Side-chain replacements in a nanobody designed against a phage gp6-like connector protein

The target was a phage gp6-like head-tail connector protein from the Rhizobium/Agrobacterium group, possibly one domain of it: MASVSLAEAKAHLRVDYPEDDAYVSTLINAAEGYISEIGVPTDKLASPPVKHAALLLVGHWFAFREAAAEKPPQAIAFGVDALVQPFREVSF

The starting binder was a 122-residue nanobody (VHH): QVQLVESGGGLVQAGASLRLSCAASGSFLSSRNGIIGWYRQAPGKQRELVAAINAPDGDTNYADSVKGRFTISRDRAKNMVYLQMNSLKPEDTAVYYCNFLRIRGFQLIRSWGQGTQVTVSS

Predicted structure:
């Protein structure tokens, strides 16, 4: 279950139409999945900085949906890292 | 590298059911950040998301046009993803593609199958 709501993501994207709701929800899941993969535990996904990191990723991927392999701007990558680092658990 | 192979398409009459299968190589269905989905593309239209399943927790998303009629599911042991399509309509006619979304270094990377044709006659 995603911690970022569809409404929050749509507000961030400035999207007020419903045609992409399933796709935006899918991107939310992808973003939160990635954040979990890099060490943020599930119970920290609702933390405001972590939710903002997820929104940065969703925003970038939504803008480049046809060229999804494109790397995000360095500012987005640094912003995501800075926002989630305090919540990451050590792993080997 | 993920390879995806779809099967189960065909010609059916309106109201019928079909079950599409997607066989995947590797262990992407157990991935912590993978999304598996079914997209479709009708002639002259853009490819659209039909259904997706979040690999870590199994959360699903459906296009409004198929809600209540289509169900996405998976079998982790067989590394298979399915799309059960009930109450098919001529509007569901399209090439259906299995898709895997993964993230590497903040990039969203897509892997596509070759597609399977579904034709629904009236």
């Amino acid at each position: 279950m995603a911690s970022v709501s569809l409404a929050e993501a749509k507000a961030h994207l400035r999207v007020d139409y419903p045609e992409d709701d399933a796709y935006v929800s899918t991107l939310i899941n992808a973003a939160e999945g990635y954040i979990s993969e890099i060490g943020v535990p599930t119970d920290k996904l609702a933390s405001p900085p972590v939710k903002h990191a997820a929104l940065l990723l969703v925003g970038h991927w939504f803008a480049f949906r046809e060229a999804a392999a494109e790397k995000p701007p360095q500012a987005i990558a640094f912003g995501v890292d800075a926002l989630v680092q305090p919540f990451r658990e050590v792993s080997f | 590298q993920v390879q995806l192979v779809e099967s189960g398409g065909g010609l059916v009459q309106a109201g019928a059911s079909l079950r599409l299968s997607c066989a995947a190589s590797g262990s992407f269905l157990s991935s912590r950040n993978g999304i598996i989905g079914w997209y479709r593309q009708a002639p002259g239209k853009q490819r659209e998301l039909v259904a997706a399943i979040n690999a870590p927790d199994g959360d699903t998303n459906y296009a409004d046009s198929v809600k209540g009629r289509f169900t996405i599911s998976r079998d982790r042991a067989k590394n298979m993803v399915y799309l059960q399509m009930n109450s098919l309509k001529p509007e569901d006619t399209a090439v259906y593609y299995c898709n895997f979304l993964r993230i590497r270094g903040f990039q969203l990377i897509r892997s596509w199958g070759q597609g399977t044709q579904v034709t629904v006659s009236s």

Residues are numbered sequentially along each chain, not by an antibody scheme. The site comprised a helical face of the target from A22 to E37, further helical residues including L57, W61, A77 and V80, and a loop spanning R65 to P72. The nanobody's CDR1 and CDR2 loops lay along the helical face, while CDR3 reached target Y34, W61 and the loop. All structures and binding effects were computed rather than measured, and may be mistaken.

Round 1. N61->Q lengthened a CDR2 side chain that rested against target S25. Computed binding went down, and the starting design remained the running best. The variant could not be placed reliably on the target. Since the amide was retained, the extra length may have fitted poorly.

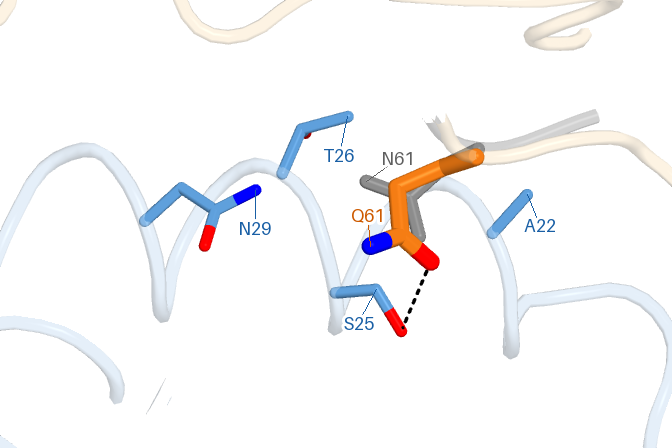
N61->Q near target A22, S25, T26 and N29, with the old side chain gray, the new one orange and target residues blue. In every panel, a dashed line is a polar contact in that particular model; some don't hold up in repeat predictions, and the text doesn't count them.

Round 2. N33->H and I35->Y altered CDR1, where N33 touched target E37 and I35 lay against target T26, N29 and A30. The predicted effect was negative, and the pair was dropped. No dependable pose emerged. Tyrosine may have crowded the helix, but its effect was not separated from that of histidine.

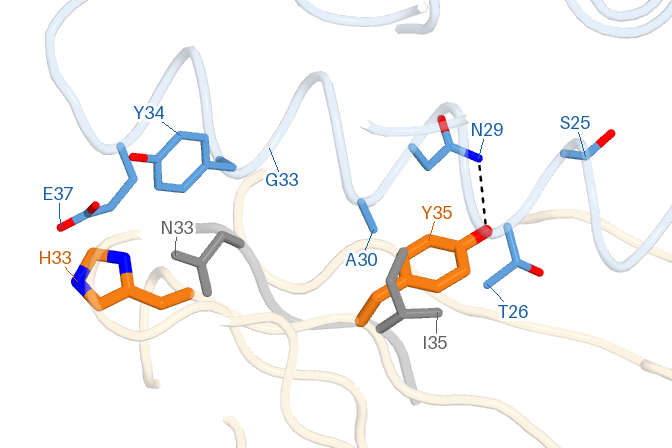
I35->Y and N33->H near target T26, N29, A30 and E37.

Round 3. F106->M and Q107->T changed CDR3. F106 had contacted target Y34, L57, P72, A77, V80 and D81, with a backbone hydrogen bond to W61, and Q107 had touched target A69, E70 and K71. The pair was predicted to boost binding greatly and became the running best. M106 kept the hydrogen bond and all those contacts except D81, while T107 retained A69 and E70. Flexible methionine may suit this largely hydrophobic pocket better than a rigid ring, although either replacement could have supplied the gain.

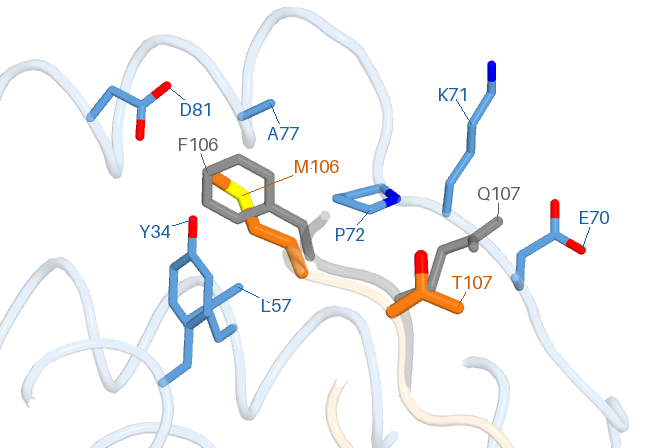
F106->M and Q107->T among target Y34, L57, E70, K71, P72, A77 and D81.

Round 4. P56->G replaced a CDR2 proline that had no lasting contact with the target. It was predicted to diminish binding and was discarded. Glycine made no lasting contact either, and binder N54, D59 and N61 lost their hold on target N29 and S25. The proline probably stiffened the loop that positioned them.

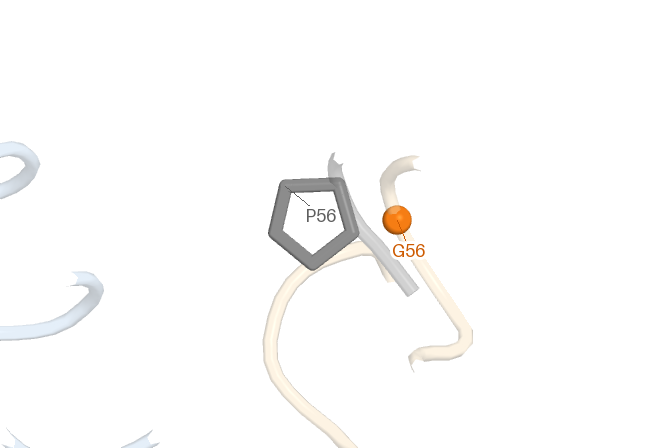
P56->G, with no target residue close enough to be drawn.

Round 5. N33->F, I35->L and R110->E were made together. N33 had hydrogen-bonded to target E37, I35 had touched target T26 and N29, and R110 had lain against target R65 while hydrogen-bonding to Y23 and the backbone of A67 and A68. Computed binding fell, so none was kept. In a shifted pose, F33 met target N29, A30 and G33, L35 met A22 and T26, and E110 formed a salt bridge with R65. That charge pair apparently did not offset the lost hydrogen bonds and the loss of CDR2 contacts with target S25 and N29.

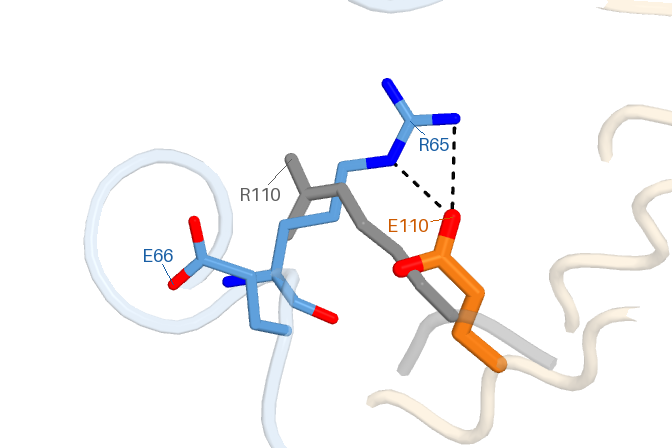
R110->E near target R65 and E66, with the old binder laid onto the new pose.

Round 6. G34->P changed a CDR1 residue with no persistent target contact. The replacement was predicted to be tolerated, leaving binding about level, and was not adopted. Proline likewise stayed off the target. Binder I103 gained contact with target W61 while binder N61 left target S25, changes that may have cancelled out.

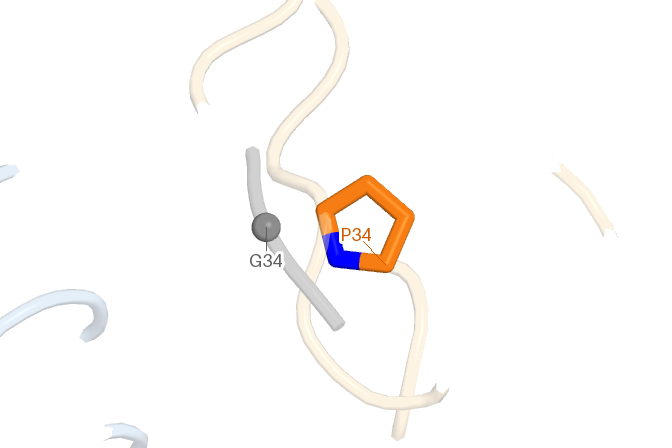
G34->P, with no target residue near enough to show.

Round 7. M106->I replaced the methionine in the pocket formed by target Y34, L57, P72, A77 and V80. It was predicted to be severely damaging, and methionine stayed. The variant had no reliable pose. Both residues are hydrophobic and similar in size, so shape was the likely cause: isoleucine branches beside the backbone and reaches less far than methionine or phenylalanine.

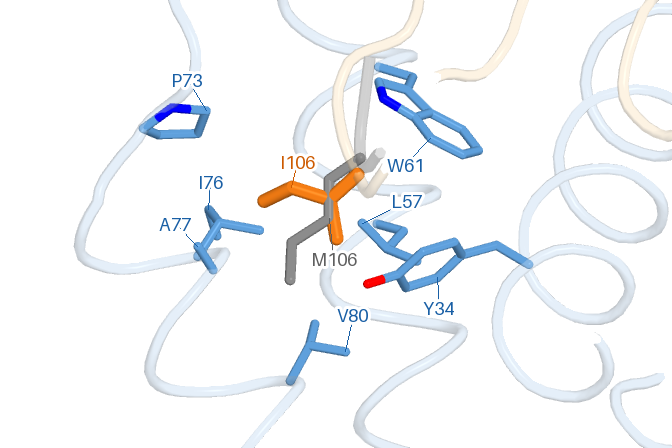
M106->I among target Y34, L57, W61, A77 and V80.

Round 8. N54->G removed a CDR2 side chain touching target N29, and L108->F enlarged a CDR3 side chain resting on target W61. Computed binding dropped sharply, and both were rejected. The binding geometry was left uncertain. A looser CDR2, crowding at the tryptophan, or both could have been responsible.

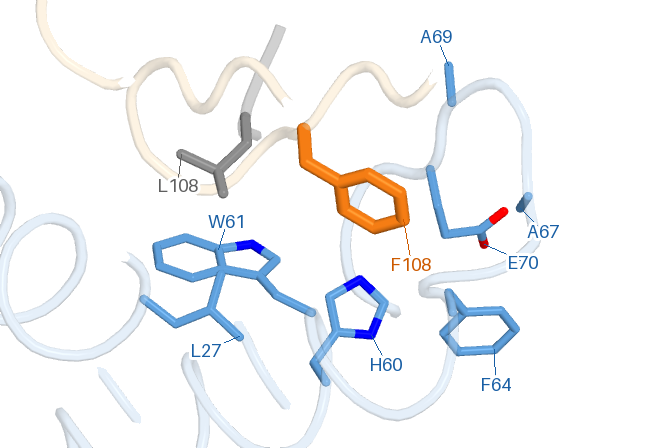
L108->F near target L27, H60, W61 and F64.

Round 9. I103->L and T107->D altered CDR3, where I103 contacted target A30 and Y34, and T107 contacted target A69 and E70. The predicted effect was negative, and the round 3 design remained the running best. L103 traded A30 for W61, D107 touched only K71, and binder N33 lost its hydrogen bond to target E37. A negative charge near target E70 may have been unfavorable, though neither replacement was tested alone.

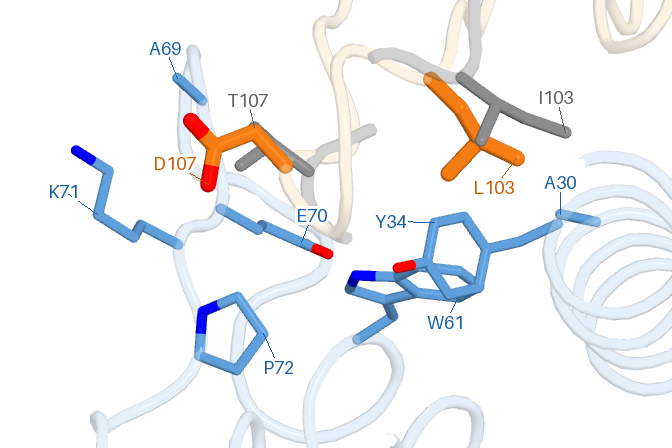
T107->D and I103->L near target A30, Y34, W61, A69, E70 and K71.

Round 10. I103->V shortened the side chain lying against target A30 and Y34. Computed binding went up, making this variant the running best. V103 kept both contacts and added target W61. Binder N33 reached target G33 and binder D57 hydrogen-bonded to the backbone of target M1, although binder R110 lost contacts with the target loop. The smaller side chain plausibly allowed closer seating against the helices.

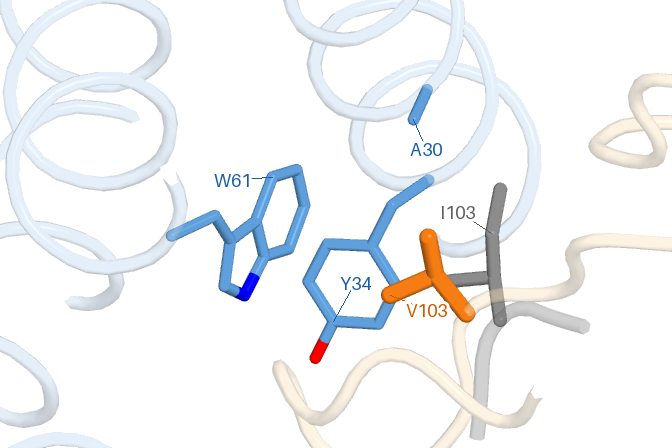
I103->V beside target A30, Y34 and W61.

Round 11. L108->V trimmed the leucine resting on target W61. The replacement was predicted to diminish binding greatly and was not retained. V108 still touched W61, while binder R110 regained its loop contacts and binder D57 lost its bond to target M1. These changes did not explain so large an effect, though valine may have covered the tryptophan less well.

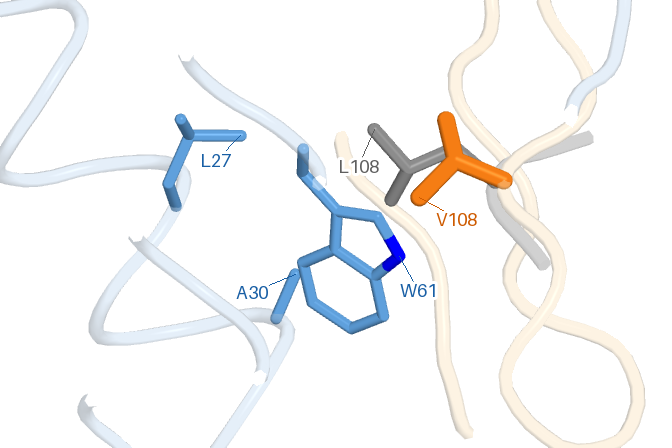
L108->V near target L27, A30 and W61.

Round 12. L101->M, T107->V and I109->Y all fell in CDR3. L101 had no stable target contact, T107 touched target A69, and I109 only grazed it. The combination was predicted to be advantageous and became the running best. M101 brushed target T26 and L27, V107 contacted A69, E70 and K71, and Y109 settled against A69. Binder R32 and R110 also regained target E37 and R65, respectively. Fuller coverage of the target loop may have helped, but no single replacement could be credited.

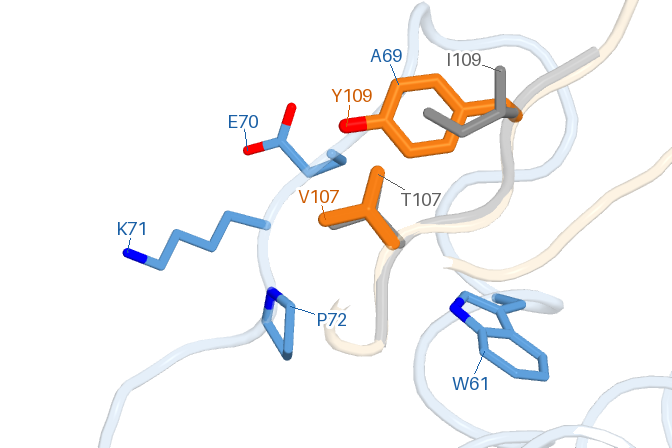
T107->V and I109->Y near target W61, A69, E70, K71 and P72.

Round 13. D59->E, G105->L and L108->I were combined. D59 had hydrogen-bonded to target N29, G105 had skimmed target Y34, and L108 had contacted target W61. Computed binding declined, and the set was dropped. E59 made only glancing contact with target M1, A2 and N29, L105 still just skimmed Y34, and I108 stayed on W61. The lost hydrogen bond or the altered branching at position 108 may have been the cost.

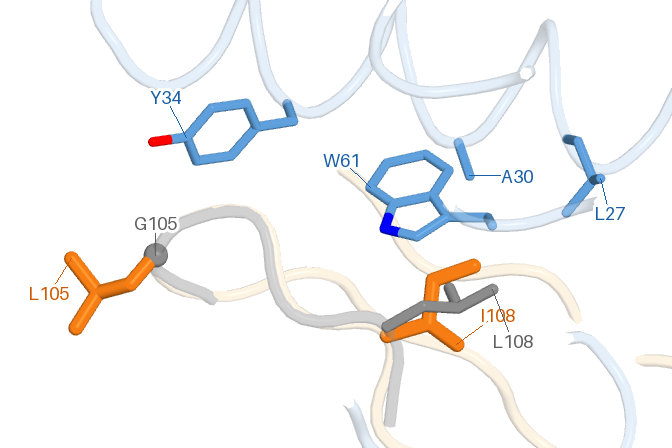
L108->I and G105->L near target L27, A30, Y34 and W61.

Round 14. N54->T, D57->S and M106->G changed residues that respectively touched target N29, bonded to the backbone of target M1, and filled the hydrophobic pocket. The predicted effect was strongly negative, leaving the running best unchanged. T54 scarcely reached N29, S57 disengaged, and binder D59 lost its bond to N29. G106 made backbone hydrogen bonds to target Y34 and W61 but left the pocket empty, which probably compounded the CDR2 losses.

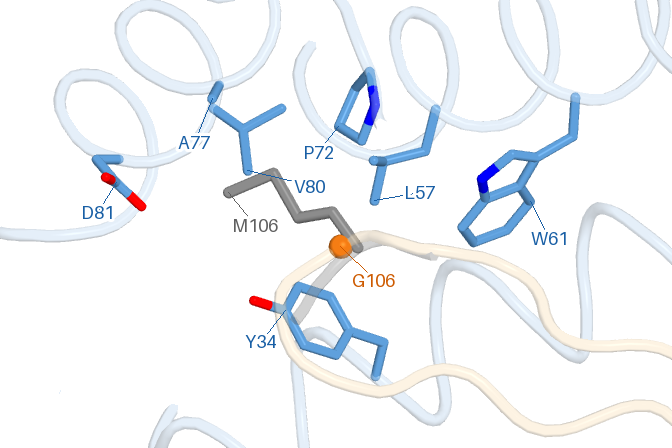
M106->G among target Y34, L57, W61, P72, A77 and V80.

Round 15. N61->W put a large ring in place of the asparagine touching target A22 and S25. It was predicted to be damaging and was discarded. The tryptophan contacted target S25, T26 and N29, but binder R32, I35 and N54 lost target E37, A30 and N29, respectively. As with glutamine, a larger side chain seemed to fit poorly here.

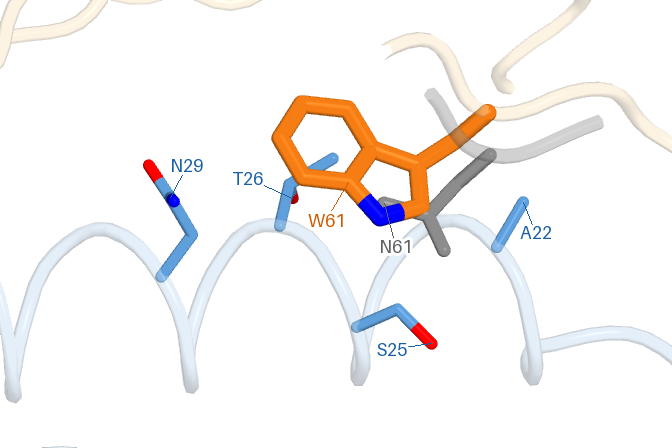
N61->W beside target A22, S25, T26 and N29.

Round 16. N33->D, G105->E and L108->R each introduced a charge. N33 had touched target G33 and hydrogen-bonded to E37, G105 had grazed target Y34, and L108 had lain on target W61. Computed binding went down steeply, and none was kept. No trustworthy pose was obtained. Repulsion between aspartate and target E37, or the cost of burying charges beside aromatic rings, could have contributed.

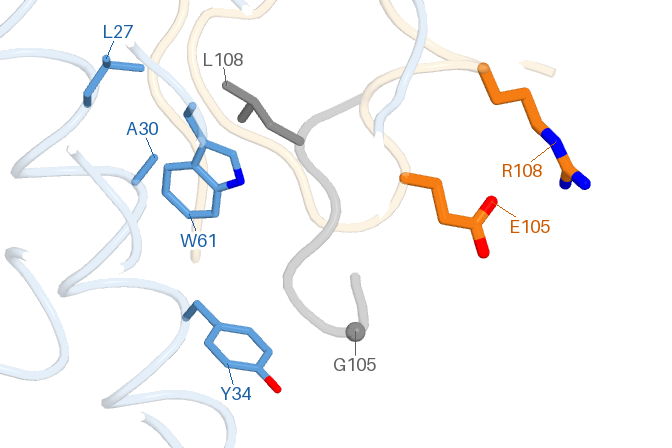
L108->R and G105->E near target L27, A30, Y34 and W61, with the variant laid onto the earlier design's pose.

Round 17. V103->I restored the original residue where valine contacted target A30, Y34 and W61. This was predicted to diminish binding, so valine stayed. Isoleucine touched the same residues, but contacts moved elsewhere. Binder A52 and N61 gained target T26, while binder R32, I35 and D57 lost target E37, N29 and M1, respectively. In line with round 10, the extra carbon may have altered how the nanobody sat.

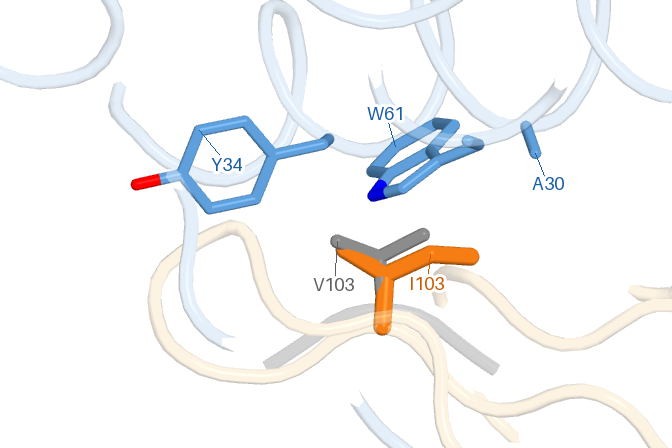
V103->I beside target A30, Y34 and W61.

The best design overall came from round 12 and was predicted to bind far better than the start. It carried L101->M, I103->V, F106->M, Q107->V (by way of threonine) and I109->Y, and its interface was modelled with confidence.

Its sequence was: QVQLVESGGGLVQAGASLRLSCAASGSFLSSRNGIIGWYRQAPGKQRELVAAINAPDGDTNYADSVKGRFTISRDRAKNMVYLQMNSLKPEDTAVYYCNFMRVRGMVLYRSWGQGTQVTVSS

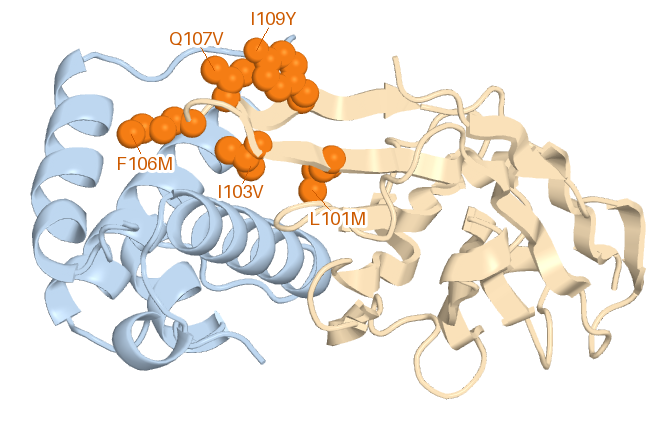
The whole final complex, with the target pale blue, the binder pale orange and side chains that differ from the start as orange spheres.

Against this target, the predictions favored a hydrophobic CDR3 with closely matched side-chain shapes. They preferred a long, flexible methionine at binder position 106 for the pocket of target Y34, L57, P72, A77 and V80, leucine at 108 against target W61, and a compact valine at 103 between target A30, Y34 and W61. Single replacements supported each of these choices. Binder V107 and Y109 along the target loop, together with M101, were supported only as a group.

Around this core, the predictions favored keeping the polar contacts of binder N33 with target E37, N54 and D59 with target N29, D57 with target M1, and R110 with target Y23, as well as I35 against the helix, although that evidence came from combined replacements. They argued against shorter, beta-branched residues at binder positions 106 and 108, larger residues at 61, and glycine in place of P56. Less directly, they also disfavored emptying the pocket or placing new charges beside target Y34 and W61.